Substitutions in an antibody Fv against a Patescibacteria nuclease, one mutant at a time

The target is the putative pre-16S rRNA nuclease from a member of the Patescibacteria group.

Target sequence: MNILGIDYGTKNIGLAINNDTEIAFPFRSISAGENAVEEIKDVCDEEMIDEIVLGMPTKMNRSQGTLAEEIKEFAEKLKEEINLPLEFEDELLSSEMTKKMMEDYSGKYDKDAVEAAVILQTFLDKNV

Starting antibody Fv, each chain numbered sequentially from its first residue: VH: QVQLQQSGAELVKPGASVKLSCKASGYNFTLYEMYWVKQRPGQGLEWIGEIDPGDGETNFNEKFKSKATLTVDKSSSTAYMQLSSLTSEDSAVYYCTRDNRRGYWGQGTLVTVSA VL: DIQMTQSPASLSVSVGETVTITCRASENIKKYLAWYQQKQGKSPQLLVYAASKLLDGVPSRFSGSGSGTQYSLKINSLQSEDFGSYYCQHYLRGPRTFGGGTKLEIK

This is the structural model for those sequences.
């Protein structure tokens, strides 16, 4: 089962994939903007993605802040353009895992892509 | 379908430079890094370096930093590797390749450095 | 840089035998390991990625296994078309180094 992890930001979006394993791998970042959904669709087609996992900040969600609303709007665009199951993942579930993955990939991958891998790995660990 | 088409064989003199090409088709070129690999006759595979076609950023095996220069042309979906100050040690087949999940490799370009 | 130590360097075997090729990484590579087959005069062909996942179309007599620093490629019931060179490669991060290779010769 191929799963795409997404770390949404207003300027950059991080992407990660699991390569049909229980281990998340940083993929790359892309610019947030009008081409983002099309580029994600291209990745989904090329990587034969079965499901999308999108990060959601827990603490920011309490206020229904601008970022949380942007993420929900982005999710709706993804659902419309990419006919795949989409799930949200709480970004604050494992600070220890975040620190370890940043160490493992330090200096080799875009930071946004590594953060997407943390989101995806958190999802994989719960659902394996 | 993804294809990586490499330029033809090169016969060059010591001290010269050569520029090899790898034309990509069948996928979004800017979303995937391109890697280059060297293989001398009868020997194993050596990873040379990589380039991100989106922003042109490169990463090299230290052995090849002063030997190889990697570039891309996004408009033609083509990656390039220039080899400088050629010696007989540079006589090899050179491959371009994209990723480790699909196995997309170019057909290889033979470079022969001969006086 | 992560070093890959592959063994054996060469192997002479008969059709129908089972062979195992091993790779040791100098550090934990988290199953980000690929196995390639290369026939004389051809590009390398991917057999296994993510340590154990067979590429579509690869015969089921091939299998990959391992974790951490130690990995193996196993070929059950060797066929005449299986001769050639085999390489492991890690892809955890750059440089994405290869093992030294294993030349598999049919006796």
């Amino acid at each position: 089962m191929n799963i795409l992890g997404i770390d949404y930001g207003t300027k950059n979006i991080g992407l990660a994939i699991n390569n049909d394993t229980e281990i998340a791998f940083p993929f790359r970042s892309i610019s947030a903007g009008e081409n983002a959904v099309e580029e994600i669709k291209d990745v989904c087609d090329e990587e034969m993605i079965d499901e999308i996992v999108l990060g959601m900040p827990t603490k920011m969600n309490r206020s229904q802040g601008t970022l949380a609303e942007e993420i929900k709007e982005f999710a709706e665009k993804l659902k419309e353009e990419i006919n795949l199951p989409l799930e949200f993942e709480d970004e604050l579930l494992s600070s220890e895992m975040t620190k370890k993955m940043m160490e493992d990939y330090s200096g080799k991958y875009d930071k946004d892509a590594v953060e997407a891998a943390v989101i995806l790995q958190t999802f994989l660990d719960k659902n394996v | 379908q993804v294809q990586l088409q490499q330029s033809g064989a090169e016969l060059v003199k010591p001290g010269a430079s050569v520029k090899l090409s790898c034309k990509a088709s069948g996928y979004n070129f800017t979303l995937y890094e391109m890697y280059w690999v060297k293989q001398r006759p009868g020997q194993g595979l050596e990873w040379i370096g990589e380039i991100d076609p989106g922003d042109g950023e490169t990463n090299f095996n230290e052995k090849f930093k002063s030997k190889a220069t990697l570039t891309v042309d996004k408009s033609s979906s083509t990656a390039y590797m220039q080899l400088s100050s050629l010696t007989s040690e540079d006589s090899a087949v050179y491959y371009c390749t994209r990723d480790n999940r699909r196995g997309y490799w170019g057909q290889g370009t033979l470079v022969t450095v001969s006086a | 840089d992560i070093q890959m130590t592959q063994s054996p360097a060469s192997l002479s075997v008969s059709v129908g035998e089972t062979v195992t090729i091993t790779c040791r990484a100098s550090e934990n590579i988290k199953k980000y390991l690929a196995w390639y087959q290369q026939k004389q005069g051809k590009s390398p062909q991917l057999l296994v990625y993510a340590a154990s996942k067979l590429l579509d179309g690869v015969p089921s007599r091939f299998s990959g296994s391992g974790s951490g620093t130690q990995y193996s490629l196993k070929i059950n019931s060797l066929q005449s078309e299986d001769f050639g060179s085999y390489y492991c490669q890690h892809y955890l991060r750059g440089p994405r180094t290869f093992g030294g290779g294993t030349k598999l010769e049919i006796k």

Every structure and every binding outcome below is computed by a structure prediction model; none has been measured in an assay.

1. Predicted affinity for the heavy-chain G26I/L31A/D52N mutant goes down sharply, so the starting design remains the running best. In CDR-H2, D52 forms a salt bridge with target R28, while N52 packs against target F25 instead. In CDR-H1, L31 makes a backbone H-bond to R28 and packs on R28 and E39; A31 only packs on F27. Residue 26 has no steady contact either way. The whole pose shifts, and a likely factor is that neutral asparagine cannot pair with the charge on R28, though the three substitutions are not separated.

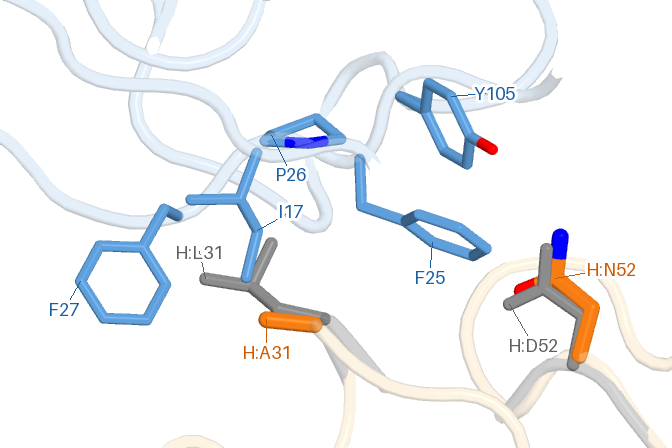
Heavy-chain L31A and D52N, with the old side chains in gray, the new ones in orange and target residues including F25 and F27 in blue; the old binder is laid onto the new pose. Dashes in these pictures mark polar contacts in a single prediction; the text counts only contacts that most of the models share.

2. Engineered into the running best, the light-chain G94F/R96L pair is predicted to tighten binding to the target, and it is carried forward. Both positions are in CDR-L3. G94 touches nothing steadily, while F94 packs on target K108. R96 grazes Y109, and L96 grazes K108. Nearby, Y91 gains a backbone H-bond to K108 and R93 packs on S106. On the heavy chain, the T30 backbone H-bond to R28 and the L31 packing on R28 disappear. Phenylalanine probably helps by offering a broad surface where glycine has no side chain at all.

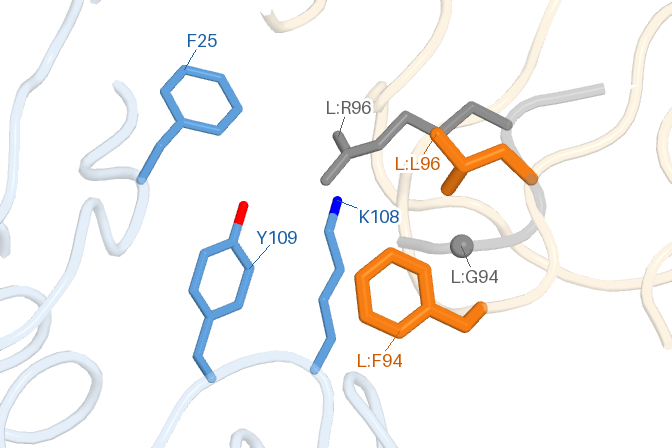
Light-chain G94F and R96L, with target F25, K108 and Y109.

3. Heavy-chain D52S/Y104F with light-chain L92A is predicted to weaken binding, so the running best stays. D52 loses its salt bridge with R28, and S52 has no steady contact, although heavy-chain E33 now pairs with R28. In CDR-L3, L92 packs on target Y105, whereas A92 only grazes K108. CDR-H3 residue 104 brushes E46 before and after. The R102 side-chain H-bond to the E47 backbone and the Y91 backbone H-bond to K108 are also lost. Alanine is probably too small to cover Y105, but the mutant doesn't show how much that matters beside D52S.

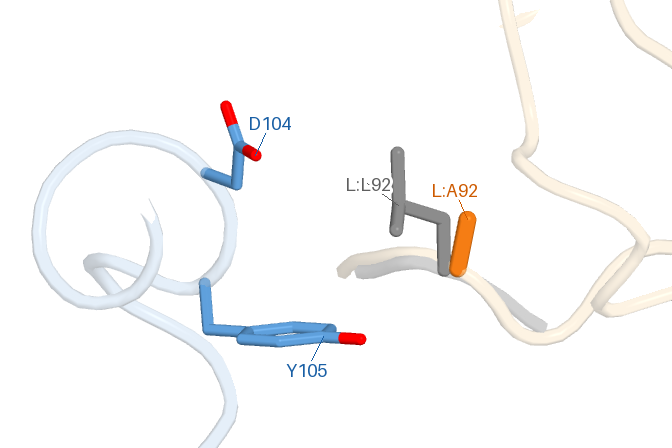
Light-chain L92A, with target D104 and Y105.

4. The binder carrying light-chain Y32W/L92R is predicted to fall far short of the running best in binding the target, and it is dropped. In the running best, CDR-L1 Y32 packs on F25 and Y105 and H-bonds to Y105, while L92 packs on Y105. For the mutant, the model doesn't settle on a docked arrangement, so there are no new contacts to read. One possible reason is bulk, since both replacements are larger than the residues they replace, but the pair can't be split.

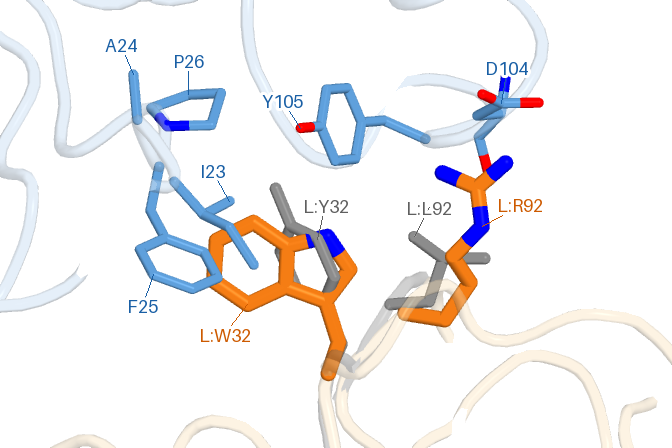
Light-chain Y32W and L92R, with target residues including F25, D104 and Y105; the mutant is laid onto the earlier design's pose.

5. With heavy-chain Y32L and light-chain Y49L introduced, the predicted affinity of the binder for the target falls steeply, and the running best is kept. CDR-H1 Y32 packs on F27, E46 and E47 and H-bonds to E47. Light-chain Y49, a framework residue, packs on N19. The mutant has no reliable docked pose. Leucine has no hydroxyl, so it cannot replace the H-bond to E47, which may be part of the problem; Y49L could contribute too.

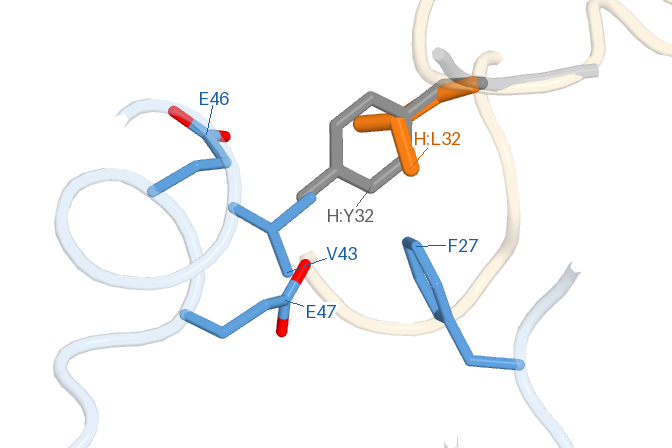
Heavy-chain Y32L, with target F27, V43, E46 and E47; the mutant is laid onto the earlier design's pose.

6. Light-chain K30G/Y32T in the binder, when compared with the running best, produces tighter predicted binding and becomes the new running best. Both residues are in CDR-L1. K30 packs on D104 and forms a salt bridge with it; G30 touches nothing steadily. T32 still packs on F25 and Y105 but loses the H-bond to Y105. In CDR-L3, L92 now also packs on D104. Counting contacts would not predict this gain. Perhaps the smaller side chains relieve crowding and let L92 sit closer, but that is only an inference.

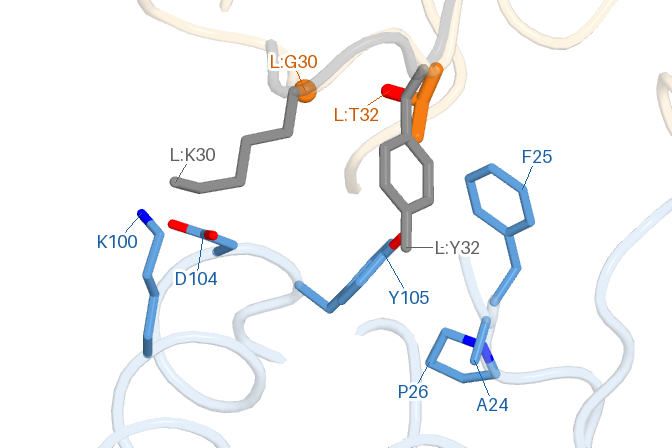
Light-chain Y32T and K30G, with target residues including F25, D104 and Y105.

7. Predicted affinity for the mutant with heavy-chain G26I and light-chain L92R goes down sharply, and the running best is unchanged. G26, in CDR-H1, just brushes E46, while L92 packs on D104 and Y105. No trustworthy pose emerges for the mutant. Arginine might have been expected to pair with acidic D104, so charge alone doesn't account for the result; giving up leucine's greasy contact with Y105 is a plausible cost.

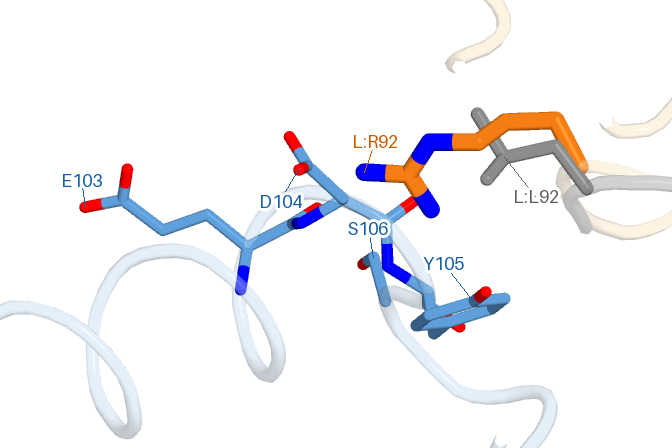
Light-chain L92R, with target E103, D104, Y105 and S106; the mutant is laid onto the earlier design's pose.

8. Engineered into the running best, heavy-chain N28A with light-chain L92R is predicted to loosen binding to the target severely, so neither is kept. CDR-H1 N28 H-bonds to D42 and packs on it. L92 has the same D104 and Y105 contacts as before. Again the model offers no dependable pose. Alanine's side chain cannot H-bond to D42, which may hurt, but L92R is also present and the two effects cannot be told apart.

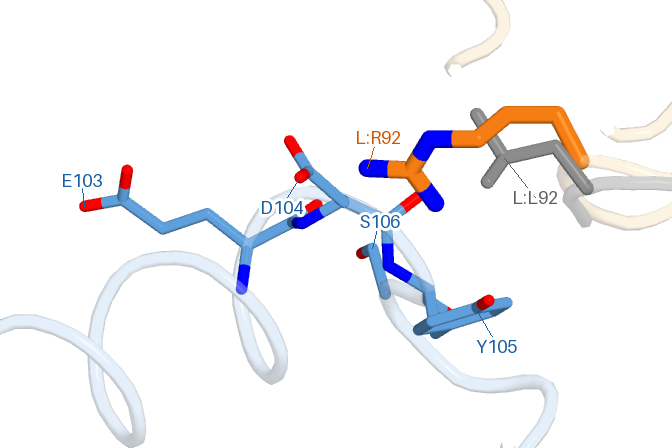
Light-chain L92R, with target E103, D104, Y105 and S106; this mutant too is laid onto the earlier design's pose.

9. Heavy-chain R101S with light-chain L92Y is predicted to weaken binding greatly, and the running best stands. CDR-H3 R101 packs on I17, N19 and F27 and forms a salt bridge with E47; S101 keeps only an H-bond to N19. At 92, leucine's packing on D104 and Y105 gives way to a backbone H-bond to Y105. Also lost are the Y91 backbone H-bond to K108 and the R93 side-chain H-bond to the D104 backbone. Serine is short and uncharged, so it likely cannot replace arginine's reach or its pairing with E47.

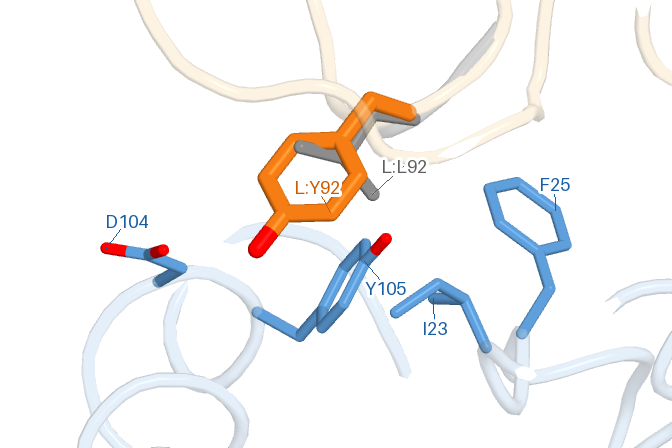
Light-chain L92Y, with target I23, F25, D104 and Y105; the old binder is laid onto the new pose.

10. The binder carrying heavy-chain R102K/Y104Q is predicted to do far worse than the running best in binding the target, and it is discarded. Both positions are in CDR-H3. R102 H-bonds through its side chain to the backbone of E46 and E47 and pairs with E47. K102 still H-bonds to the E46 backbone, packs on E46 and pairs with both glutamates. Y104 only grazes E46, and Q104 has no steady contact. Y32 stops packing on E47, and R98 stops packing on E46. Positive charge is retained, so charge loss is not the reason, and the contacts don't fully explain so large a drop.

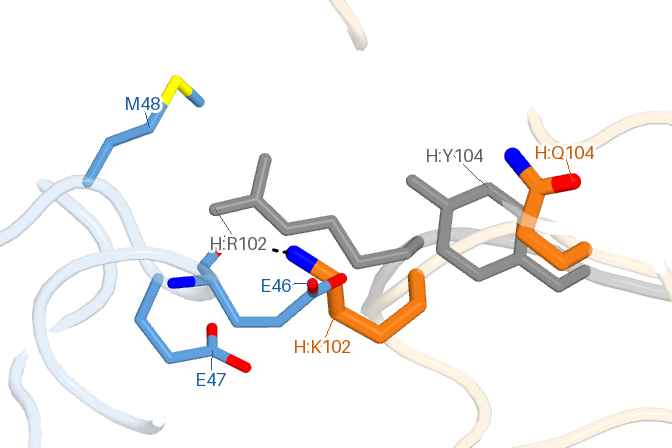
Heavy-chain R102K and Y104Q, with target E46, E47 and M48.

11. With heavy-chain N100G and light-chain K31M/Y91L introduced, the predicted affinity of the binder for the target rises, and this mutant becomes the running best. In CDR-L1, M31 packs on I23 just as K31 did. In CDR-L3, L91 keeps the backbone H-bond to K108. CDR-H3 residue 100 has no steady contact before or after. Elsewhere, E33 pairs with R28 and L96 packs on K108, while R101 no longer packs on I17 or F27. Uncharged methionine probably suits hydrophobic I23 better than lysine, though no single substitution is isolated.

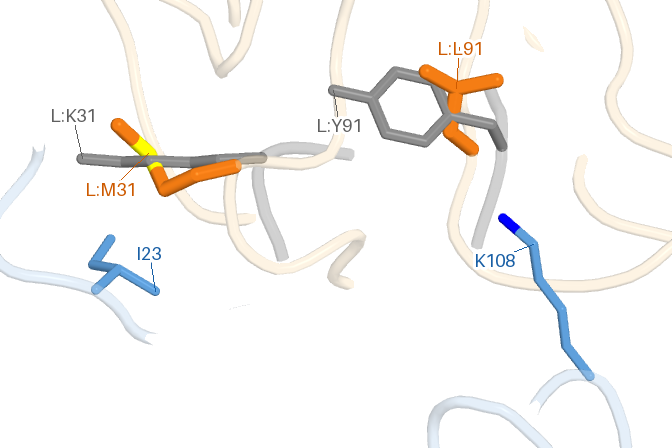
Light-chain K31M and Y91L, with target I23 and K108.

12. Heavy-chain Y27R/R98K with light-chain L92Y, when compared with the running best, produces much looser predicted binding and is not carried forward. CDR-H1 Y27 only skims E46. CDR-H3 R98 packs on E46 and forms a salt bridge with it, and L92 packs on D104 and Y105. The predicted complex is too uncertain to show what replaces these contacts. Lysine retains the positive charge at 98, so a missing charge is an unlikely cause; beyond that, the three substitutions remain tangled.

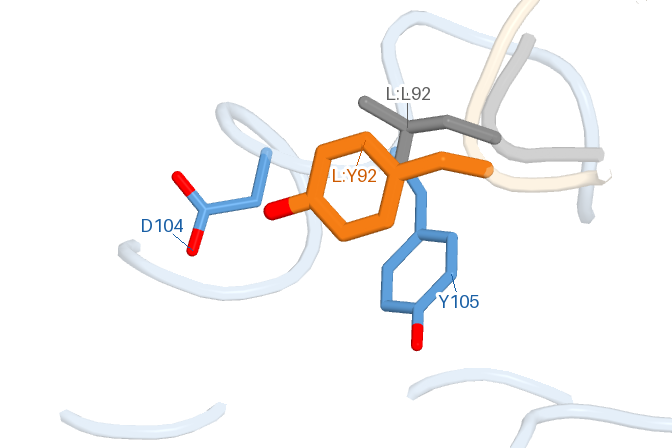
Light-chain L92Y, with target D104 and Y105.

13. Predicted affinity for the mutant with heavy-chain R101P and light-chain L92I stays about the same, so the running best is retained. R101 now barely reaches N19, while P101 packs on N19 and E47. I92 packs on D104 and Y105 exactly as L92 does. R102 gains packing and a salt bridge with E47 but loses its H-bond to the E46 backbone, and E33 no longer pairs with R28. Leucine and isoleucine are similar in size and greasiness, which probably explains why 92 tolerates the exchange.

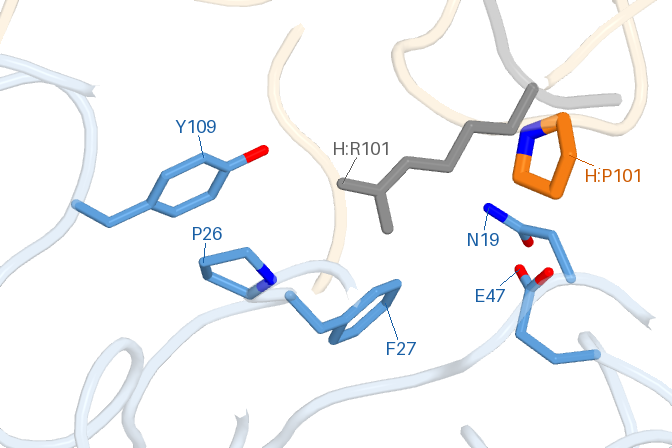
Heavy-chain R101P, with target residues including N19, F27 and E47.

14. Engineered into the running best, heavy-chain T30Q/Y32I is predicted to loosen binding to the target drastically, and it goes no further. Both residues are in CDR-H1. T30 hardly meets R28, whereas Y32 packs on F27, E46 and E47 and H-bonds to E47. The docked pose cannot be trusted once both are changed. Isoleucine, like leucine earlier, lacks the aromatic ring and hydroxyl of tyrosine, which is the likelier source of trouble, though T30Q is not ruled out.

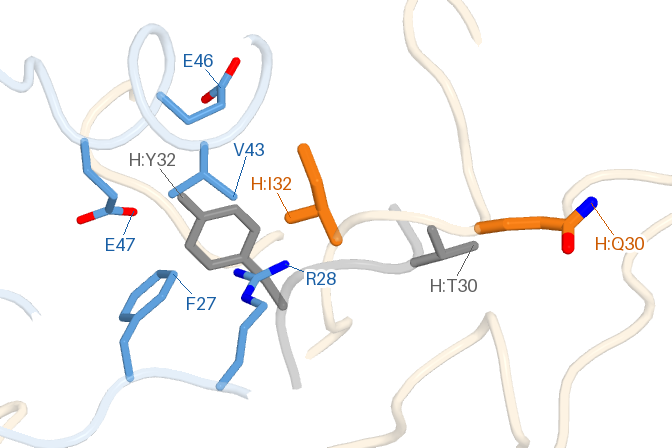
Heavy-chain Y32I and T30Q, with target residues including F27, R28, E46 and E47.

15. Heavy-chain G54S/R101P is predicted to have almost no effect on binding, and the running best is not replaced. In CDR-H2, G54 has no steady contact, while S54 H-bonds to R28. P101 again packs on N19 and E47, and R102 again gains E47 contacts while losing its H-bond to the E46 backbone. The new polar contact from serine may simply be offset by that loss.

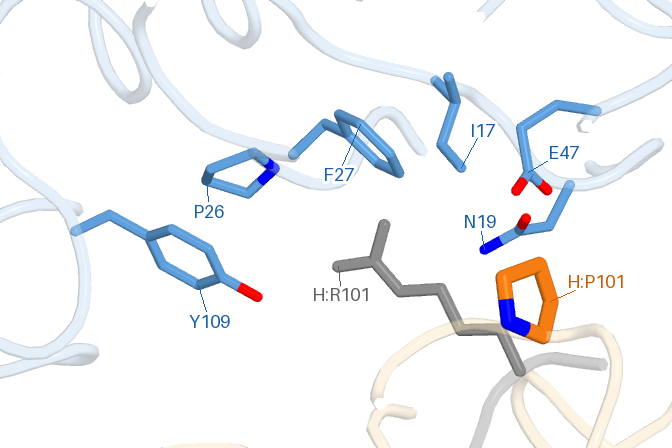
Heavy-chain R101P, with target residues including N19, F27 and E47.

The overall best is the mutant from paragraph 11, which carries heavy-chain N100G and light-chain K30G/K31M/Y32T/Y91L/G94F/R96L and is predicted to bind far better than the starting design: VH: QVQLQQSGAELVKPGASVKLSCKASGYNFTLYEMYWVKQRPGQGLEWIGEIDPGDGETNFNEKFKSKATLTVDKSSSTAYMQLSSLTSEDSAVYYCTRDGRRGYWGQGTLVTVSA VL: DIQMTQSPASLSVSVGETVTITCRASENIGMTLAWYQQKQGKSPQLLVYAASKLLDGVPSRFSGSGSGTQYSLKINSLQSEDFGSYYCQHLLRFPLTFGGGTKLEIK

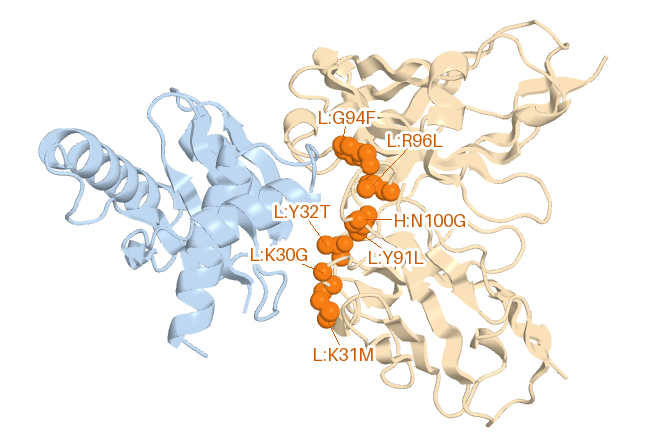
The whole final complex, with the target in pale blue, the binder in pale orange and the side chains that differ from the start as orange spheres.

What does this target want from a binder? On the heavy chain, the predictions favor acidic residues facing R28, with D52 and E33 both pairing with it in the best design. Both mutants that neutralize D52 do worse, though each carries other substitutions. Against the acidic stretch of D42, E46 and E47, they favor N28, R98, R102 and an aromatic, H-bonding Y32. Leucine and isoleucine at 32 both appear in failed combinations. Lysine is not a safe stand-in for arginine at 98 or 102, again with partners confusing the picture. Position 101 accepts proline in the final background, while serine appears in a poor mutant made earlier, when R101 had more contacts.

On the light chain, the predictions favor a medium-sized aliphatic residue at 92, against D104 and Y105. Leucine and isoleucine fit; alanine, arginine and tyrosine occur only in weaker mutants, always with company. They also favor F94 and L96 over K108, M31 against I23, and compact T32 beside F25 and Y105, with K53 reaching D20. The things to avoid are arginine at light-chain 92, loss of the heavy-chain Y32 ring, and, more tentatively, isoleucine at heavy-chain 26, which appears in two poor combinations.